Supplementary note: successive residue swaps in an antibody Fv modelled against a putative quinol monooxygenase

The target is a putative quinol monooxygenase from the Klebsiella/Raoultella group, whose sequence may be one domain of the protein.

Target sequence: MGMHVDLLVTLQPREDRVSELHESLLQLREASLAEPGCIDYRLGRAQSPCQKFYLSERWANEQALEKHEGMLHFIEGVQRIEACCLSVEIQKLVWSE

Starting antibody, heavy and light variable domains, each numbered sequentially from its first residue: VH: EVKLLESGPGLVQPSQTLSLTCTVSGFSHTVFKDSWVRQPPGKGLEWIAAISDSDNTAYNSALKSRLSINRDTSKSQVFLKMNSLQTEDTAIYFCTRRETYFGFSYWGPGTMVTVSS VL: DIQMTQSPPSLSASLGDKVTITCQASQDVGYYLAWYQQKPGKAPRQLIRYAFLLQLGTPSRFSGSGSGRDFSFSISNVASEDIASYYCLQYYDKYTFGAGTKLEIK

Folding the sequences together gives this model.
């Protein structure tokens, strides 16, 4: 019975914006973890030579995710991420046991 | 890439039931909602109904008693039924998908439905 | 349902002008507001989501602002290709479009 919403976000930074993206993702993680509906929010960086970043997110339910989408830190975070990235992919997941 | 295409009867008589199908090609990897939106000739956009990727439905309150929205995930289709048609229901009917987060808004080209008096 | 009051119903502008369209919601919708452009005979196109986020491919001369109940949409340096109708959409609770604004170039 999967009430949680699990997301994997894959981010390919622009070559000259890697540090800016990293800082933006750290700020977004900090603010997101403070939300009552955020169960987990992890930031990963691919090992060299890949420059990709990953977010692994778990939200309590769809309502928690909808509330997150209306937060200023999310909206401003998305704006910064879109400016820093060549591509961003979001995948809704069902984790295997 | 996601693409949407509406199909419907074109011409329908008053009091009949409208059946519309939206066929979606492509795949959304994140949370999305599909909606029907109509536009009478020369007038604005009116949202009719929505269905989420978790099958939660919502209806425009003024039309709710006449509406049913469903989907078939195996065929990638969204259906709208509207009972008791009147000439005022004459409009272009659009199917649209909104993805969340970094996602896009996708629209079909619309299908004209004429309810003749 | 939430009501959206969009103003003005029509605008006439010269090329290069800045124009502003407003929408007022009957209740607080946070940042759950989008702006759409519709050219004659075409499906609507989303230009802005979450009140101020530009969709990919939206020229930077378009902008949105506001939150809660009061929202603005602006076009700087209006061009001939901007001739269209513009609609706000609240998507906080169900969906509600504004009545639309028709932009003409004089």
């Amino acid at each position: 019975m999967g009430m949680h919403v699990d997301l994997l976000v894959t981010l390919q930074p622009r070559e000259d914006r890697v540090s800016e993206l990293h800082e933006s993702l750290l700020q977004l993680r900090e603010a997101s973890l403070a939300e009552p509906g955020c169960i987990d929010y992890r930031l990963g960086r691919a090992q060299s030579p890949c420059q990709k970043f990953y977010l692994s997110e778990r939200w309590a339910n769809e309502q928690a995710l909808e509330k997150h989408e209306g937060m200023l830190h999310f909206i401003e975070g998305v704006q910064r991420i879109e400016a820093c990235c060549l591509s961003v992919e979001i995948q809704k997941l069902v984790w295997s046991e | 890439e996601v693409k949407l295409l509406e199909s419907g009867p074109g011409l329908v008589q008053p009091s009949q039931t409208l059946s519309l199908t939206c066929t979606v090609s492509g795949f959304s990897h994140t949370v999305f909602k599909d909606s029907w939106v109509r536009q009478p000739p020369g007038k604005g956009l009116e949202w009719i109904a929505a269905i989420s990727d978790s099958d939660n439905t919502a209806y425009n309150s003024a039309l709710k008693s006449r509406l049913s929205i469903n989907r078939d995930t195996s065929k990638s289709q969204v259906f709208l039924k509207m009972n008791s048609l009147q000439t005022e229901d004459t409009a272009i009917y659009f199917c649209t998908r909104r993805e969340t987060y970094f996602g896009f808004s996708y629209w079909g080209p619309g299908t004209m439905v004429t309810v003749s008096s | 349902d939430i009501q959206m009051t969009q103003s003005p119903p029509s605008l006439s502008a010269s090329l290069g002008d800045k124009v502003t369209i407003t929408c007022q919601a009957s209740q607080d919708v946070g940042y759950y507001l989008a702006w759409y452009q519709q050219k004659p005979g075409k499906a609507p196109r989303q230009l802005i989501r979450y009140a101020f986020l530009l969709q990919l491919g939206t020229p930077s001369r378009f902008s949105g602002s506001g939150s809660g109940r009061d929202f603005s949409f602006s076009i700087s340096n209006v061009a001939s290709e901007d001739i269209a109708s513009y609609y706000c959409l609240q998507y906080y609770d169900k969906y509600t479009f504004g009545a639309g604004t028709k932009l003409e170039i004089k």

Nothing here was measured in the laboratory; the structures and every effect on binding are a model's predictions.

The first round makes one swap in the starting design, F102G in the third heavy-chain loop (CDR-H3). Phe102 rests against Val78, Ile81, Glu82, Val88 and Ile90 of the target, a largely greasy surface. Predicted binding is essentially unchanged, and the starting design remains the reference. Gly102 has no side chain to fill that space and makes no steady contact. Heavy Arg98, however, now forms a salt bridge with target Glu69, which may offset the loss.

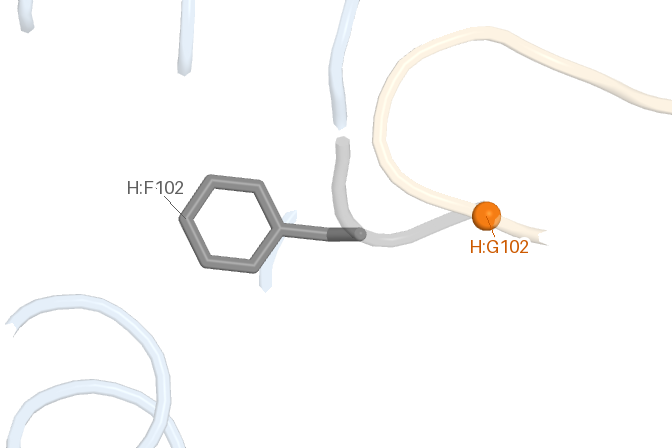
Heavy-chain swap F102G, with the old side chain in gray, the new residue in orange and the old binder laid onto the new pose; no target residue is close enough to be drawn. The close-ups each come from a single predicted structure, whose polar contacts are dashed; the text goes by what most predictions agree on, which may be fewer bonds.

The second round pairs two light-chain swaps in CDR-L1, Y31M and Y32W. Tyr31 lies on target Leu72 and Ile75; Tyr32 covers Glu69 and Gly70 and hydrogen-bonds to the backbone of Glu66 and Gly70. Predicted binding is weaker, so the reference stays. Met31 keeps only Ile75, while Trp32 touches Lys67, Glu69 and Gly70 without the hydrogen bonds. The loss of polar and aromatic contacts may contribute, but the pair cannot be separated.

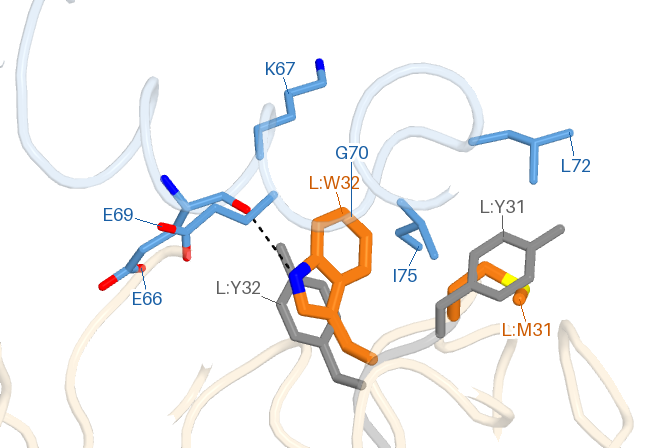
Light-chain swaps Y31M and Y32W, with target Glu66, Lys67, Glu69, Gly70, Leu72 and Ile75.

Next comes Y101F, in heavy CDR-H3. Tyr101 is the most connected residue in the starting design: it lies among target Leu7, Glu57, Leu65, His68, Glu69, Phe74 and Ile90, and it hydrogen-bonds to Glu57. The model sees no real difference in predicted binding, and the reference is kept. Phe101 loses the hydroxyl and its hydrogen bond, but its ring still meets Phe74, Val78 and Ile90. Keeping an aromatic ring there probably preserves most of what matters.

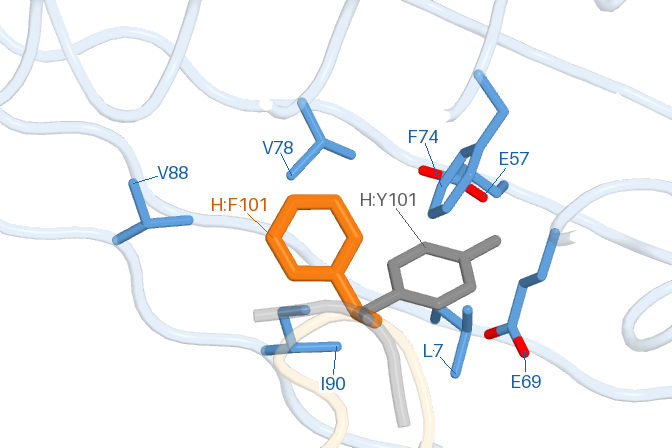
Heavy-chain swap Y101F, with target residues including Glu57, Phe74, Val78 and Ile90.

The fourth round changes two neighbors in heavy CDR-H1, S28T and H29S. Ser28 has no steady contact with the target. His29 touches Gln91 and pairs backbone to backbone with Lys92, on an edge strand of the interface. Predicted binding is stronger, and the double swap becomes the reference. Thr28 still touches nothing steadily, and Ser29 keeps the backbone pairing but gives up Gln91. These contacts do not explain the gain, nor do they show which swap matters.

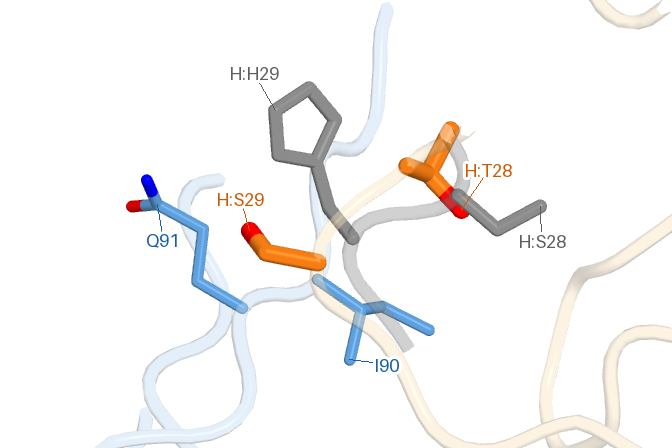
Heavy-chain swaps S28T and H29S, with target Ile90 and Gln91.

The fifth round joins heavy Y101G to light Y50F, in CDR-L2. In the current reference, Tyr101 hydrogen-bonds to target Glu57, lies against Glu57, Phe74 and Ile90, and makes a backbone hydrogen bond to Glu69. Light Tyr50 sits on Phe74 and Ile75. Predicted binding is weaker, and neither swap is carried forward. Gly101 retains only the backbone hydrogen bond, while Phe50 meets Glu69, Gly70 and Ile75. Losing the large side chain at heavy 101 is a plausible cause, though the light-chain swap could share it.

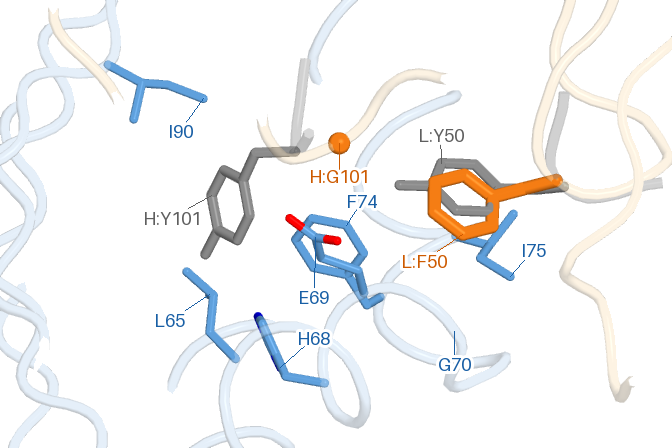
Heavy-chain swap Y101G and light-chain swap Y50F, with target residues including Glu69, Phe74, Ile75 and Ile90.

In the sixth round, the heavy chain takes S52R in CDR-H2 and R98Q in CDR-H3. Ser52 makes only slight contact with target Glu62, and Arg98 has no steady contact in this reference. Predicted binding is much weaker, and the reference is unchanged. The model places neither Arg52 nor Gln98 reliably, so the contacts offer no explanation. Nor can the drop be assigned to one swap.

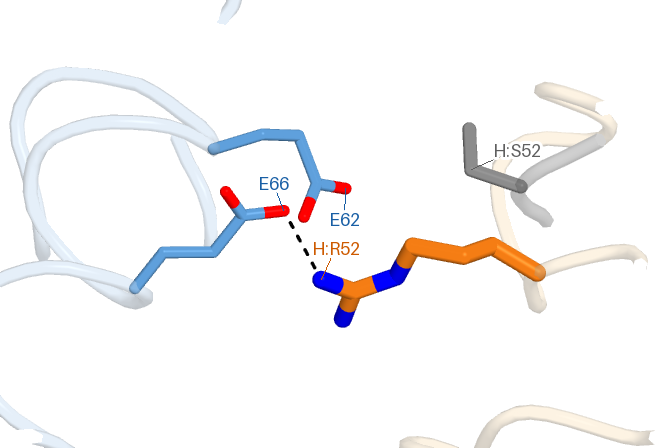
Heavy-chain swap S52R, with target Glu62 and Glu66.

The seventh round tests a single light-chain swap, Y31V, in CDR-L1. Tyr31 again covers target Leu72 and Ile75. This time predicted binding is much weaker, and Tyr31 is retained. Val31 only grazes Gly70 and Ile75, and nearby light-chain contacts go too: Phe52 leaves Leu72 and Leu53 leaves Val78. Valine is greasy but much smaller than tyrosine, so it likely leaves this apolar patch poorly covered.

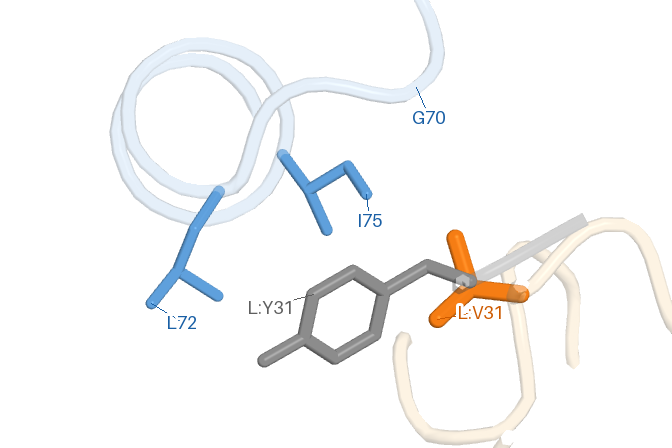
Light-chain swap Y31V, with target Gly70, Leu72 and Ile75.

Three swaps arrive together in the eighth round: heavy T30V in CDR-H1, and light Y50T and F52W in CDR-L2. Heavy Thr30 touches target Ile90, light Tyr50 lies on Phe74 and Ile75, and light Phe52 covers Leu72 and Ile75. Predicted binding hardly moves, and the reference stands. Val30 now has only marginal contact with Ile90, and Thr50 keeps Ile75 alone. Trp52 reaches Ile75, Glu76 and Gln79, and light Leu53 gains Ile75. Losses and gains may cancel, but the individual effects remain hidden.

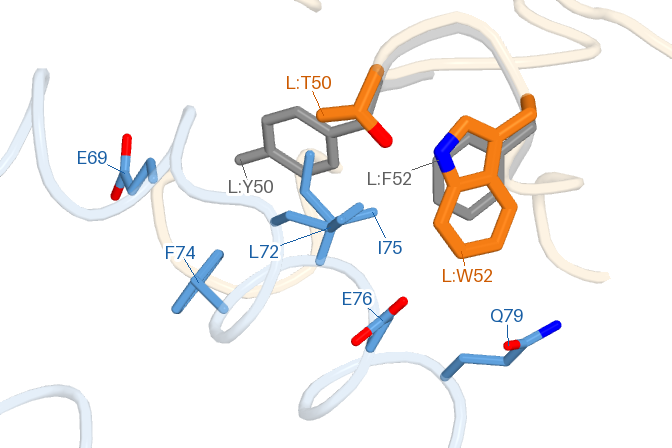
Light-chain swaps Y50T and F52W, with target residues including Leu72, Phe74, Ile75 and Gln79.

The ninth round combines heavy S29N, heavy F102L and light Y32F. Ser29 pairs through its backbone with target Lys92; Phe102 lies over Val78, Ile81, Val88 and Ile90; Tyr32 covers Glu69 and Gly70 and hydrogen-bonds to the backbone of Glu66 and Gly70. Predicted binding is stronger, and all three swaps enter the reference. Asn29 adds contact with Gln91. Leu102 stays on Val78, Val88 and Ile90 and reaches Glu82. Phe32 keeps its packing but loses the hydrogen bonds, while light Tyr50 gains one to Glu69. Leucine suits the greasy surface, yet no single swap can claim the gain.

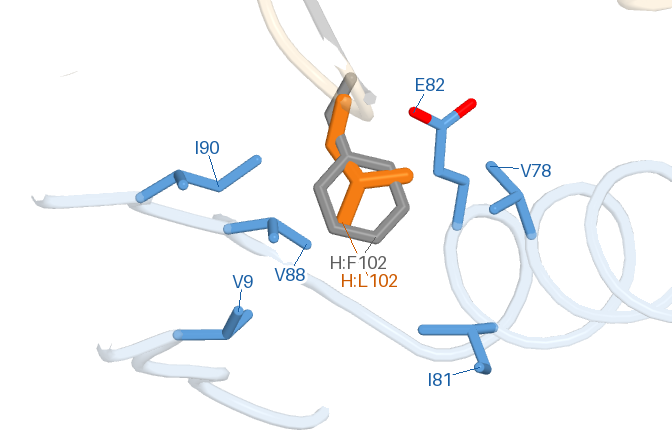
Heavy-chain swap F102L, with target residues including Val78, Glu82, Val88 and Ile90.

A lone swap follows in heavy CDR-H3, F104R. Phe104 makes no steady contact with the target. Predicted binding is much stronger, and Arg104 joins the reference. It forms a salt bridge with target Glu82, the acidic residue that light Arg49 also engages in the starting design. Around it, Thr28 gains a backbone hydrogen bond to Gln91, and Asn29 exchanges its earlier contacts for Glu89 and the backbone of Ile90. The new pairing of opposite charges is the likeliest reason for the improvement.

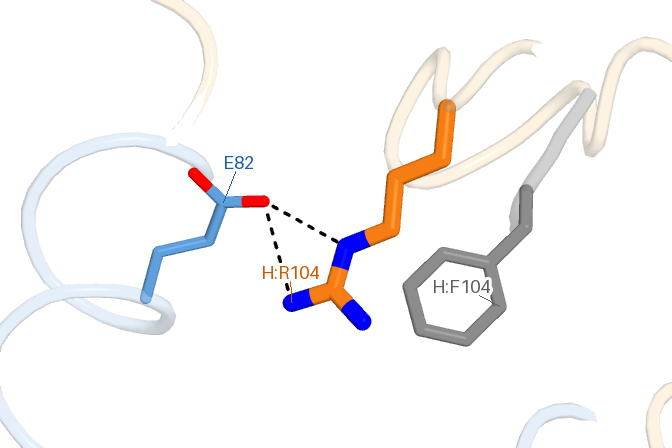
Heavy-chain swap F104R, with target Glu82.

The eleventh round applies heavy S54G in CDR-H2, heavy E99D in CDR-H3 and light Y31D in CDR-L1. Ser54 hydrogen-bonds to target Glu62 and Lys92, Glu99 makes slight contact with Ile90, and Tyr31 covers Leu72 and Ile75. Predicted binding is much weaker, and the reference holds. Gly54 and Asp31 have no steady contact, while Asp99 behaves like Glu99. Light Phe52 also loses Leu72 and Ile75. A small, charged side chain is a poor match for the patch under Tyr31, which may account for part of the fall.

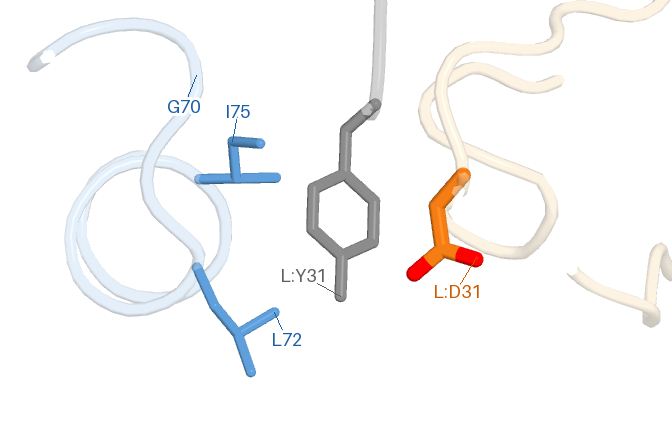
Light-chain swap Y31D, with target Gly70, Leu72 and Ile75.

The twelfth round brings heavy N29I together with light Y31D and Y50L. Asn29 touches target Glu89 and Ile90 and hydrogen-bonds to the backbone of Ile90; Tyr31 lies on Leu72 and Ile75, and Tyr50 on Ile75. Predicted binding is much weaker, leaving the reference as it was. The whole binder shifts on the target. Ile29 scarcely meets Ile90, Leu50 moves to Glu66, and Asp31 forms a salt bridge with Lys67 that evidently does not compensate. With the pose altered, blame cannot be divided among the swaps.

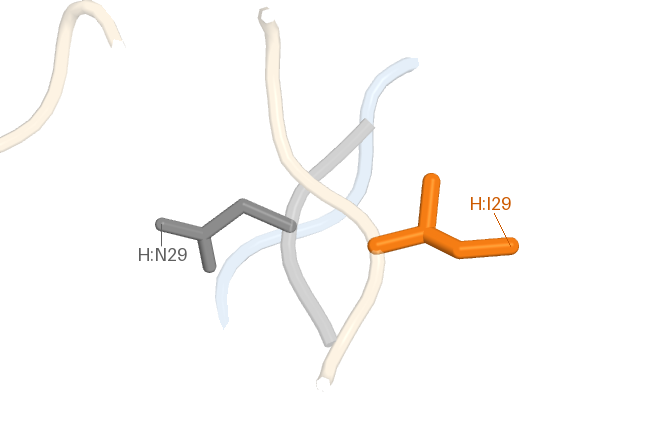
Heavy-chain swap N29I, with the old binder laid onto the new pose; no target residue is close enough to be drawn.

The next swap is K33I, in heavy CDR-H1. Lys33 has no steady contact with the target. Predicted binding stays level, and the reference keeps Lys33. Ile33 makes no steady contact either, and the only recorded loss is that of Thr30 against Gln91. A position that does not reach the target probably has little direct influence.

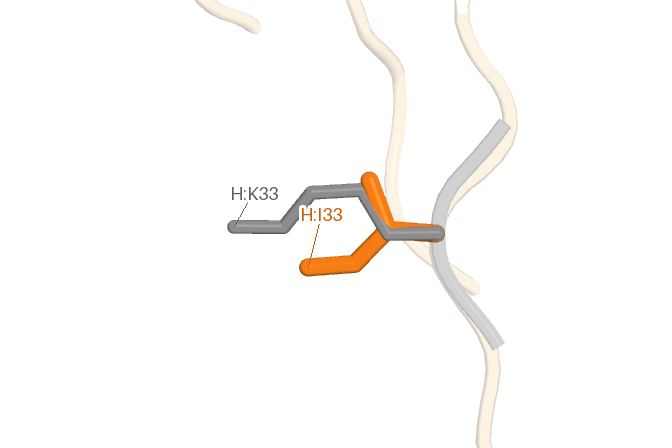
Heavy-chain swap K33I; no target residue is close enough to be drawn.

The fourteenth round returns to heavy 102 with L102A. Leu102 lies against target Val88 and Ile90. Predicted binding is weaker, and Leu102 is kept. Ala102 has only faint contact with Val78 and Ile90. Its side chain is probably too short to cover this greasy surface.

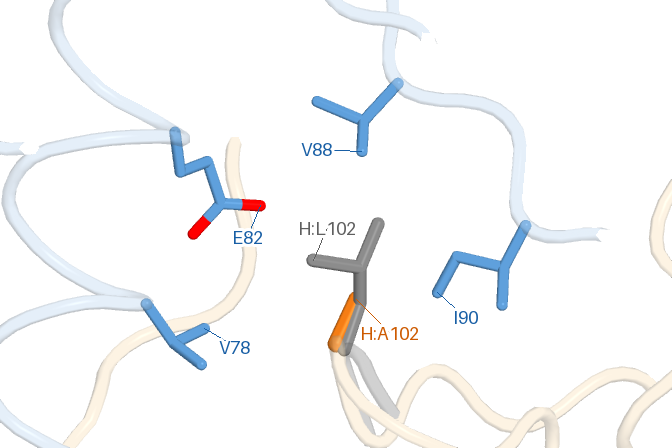
Heavy-chain swap L102A, with target Val78, Glu82, Val88 and Ile90.

In the fifteenth round, the light chain receives G30V in CDR-L1. Gly30 makes no steady contact. Predicted binding is nearly the same, and the swap is not carried forward. Val30 does settle against target Gly70, and light Tyr50 regains Phe74, but this added contact seems to be worth little by itself.

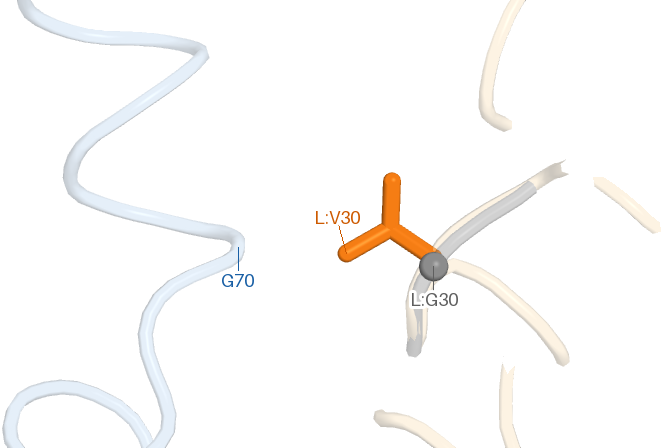
Light-chain swap G30V, with target Gly70.

The sixteenth round repeats light G30V and adds heavy N29S and E99D. Asn29 touches target Glu89 and Ile90 and hydrogen-bonds to the backbone of Ile90, Glu99 only brushes Ile90, and Gly30 has no steady contact. Predicted binding is stronger, and the trio becomes the reference. Ser29 preserves the hydrogen bond and the contact with Ile90, while Thr28 adds Glu89. Asp99 is no closer than Glu99 was. Val30 again meets Gly70, and Tyr50 gains Phe74. Since G30V alone changes little, the gain seems to need the heavy-chain swaps, singly or in combination.

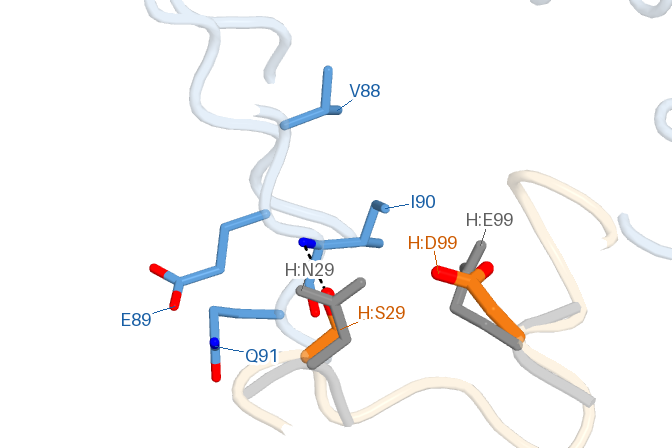
Heavy-chain swaps N29S and E99D, with target Val88, Glu89, Ile90 and Gln91.

The best design overall is this last one. It differs from the start by heavy S28T, H29S, E99D, F102L and F104R and light G30V and Y32F, and its predicted binding is much stronger.

Final antibody, heavy and light variable domains: VH: EVKLLESGPGLVQPSQTLSLTCTVSGFTSTVFKDSWVRQPPGKGLEWIAAISDSDNTAYNSALKSRLSINRDTSKSQVFLKMNSLQTEDTAIYFCTRRDTYLGRSYWGPGTMVTVSS VL: DIQMTQSPPSLSASLGDKVTITCQASQDVVYFLAWYQQKPGKAPRQLIRYAFLLQLGTPSRFSGSGSGRDFSFSISNVASEDIASYYCLQYYDKYTFGAGTKLEIK

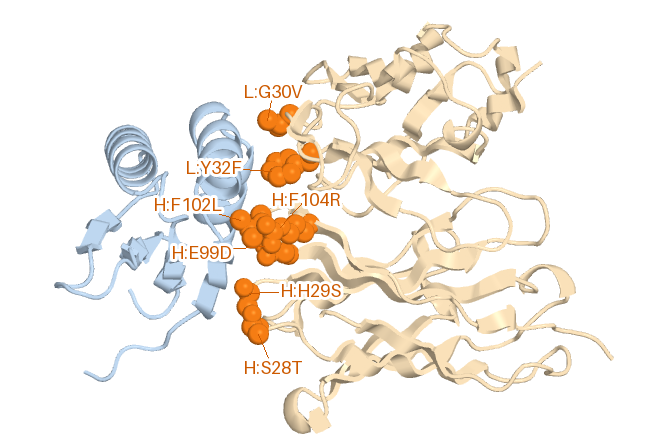
The whole final complex, with the target in pale blue, the binder in pale orange and the side chains that differ from the start as orange spheres.

Taken together, the predictions favor a binder that matches both the greasy and the charged parts of this target. Light 31 calls for a large aromatic side chain over Leu72 and Ile75: valine alone is much weaker, and the sets containing methionine or aspartate also fall. Heavy 101 favors an aromatic ring near Phe74 and Ile90; phenylalanine does about as well as tyrosine, whereas glycine appears only in a weaker pair. Heavy 102 favors leucine against Val88 and Ile90. Alanine weakens that later design, although glycine was tolerated in the starting one.

The clearest charge lesson is at heavy 104, where arginine opposite Glu82 brings a large predicted gain. In the final model, light Arg49 shares that glutamate, and heavy Asp53 pairs with Lys92. Along the strand from Glu89 to Lys92, small polar residues at heavy 28 to 30 fit well, with side-chain and backbone hydrogen bonds, though their separate contributions are unresolved. Heavy Ser54, bonded to Glu62 and Lys92, is best left in place, since its only replacement came in a much weaker set.

The predictions advise against shrinking or charging light 31 and trimming heavy 102 to alanine. They also urge caution over changing heavy 52 and 98 together, a costly pair that the contacts do not explain. Swaps at positions that do not reach the target, such as heavy 33, promise little unless, as at heavy 104, the new side chain finds a partner.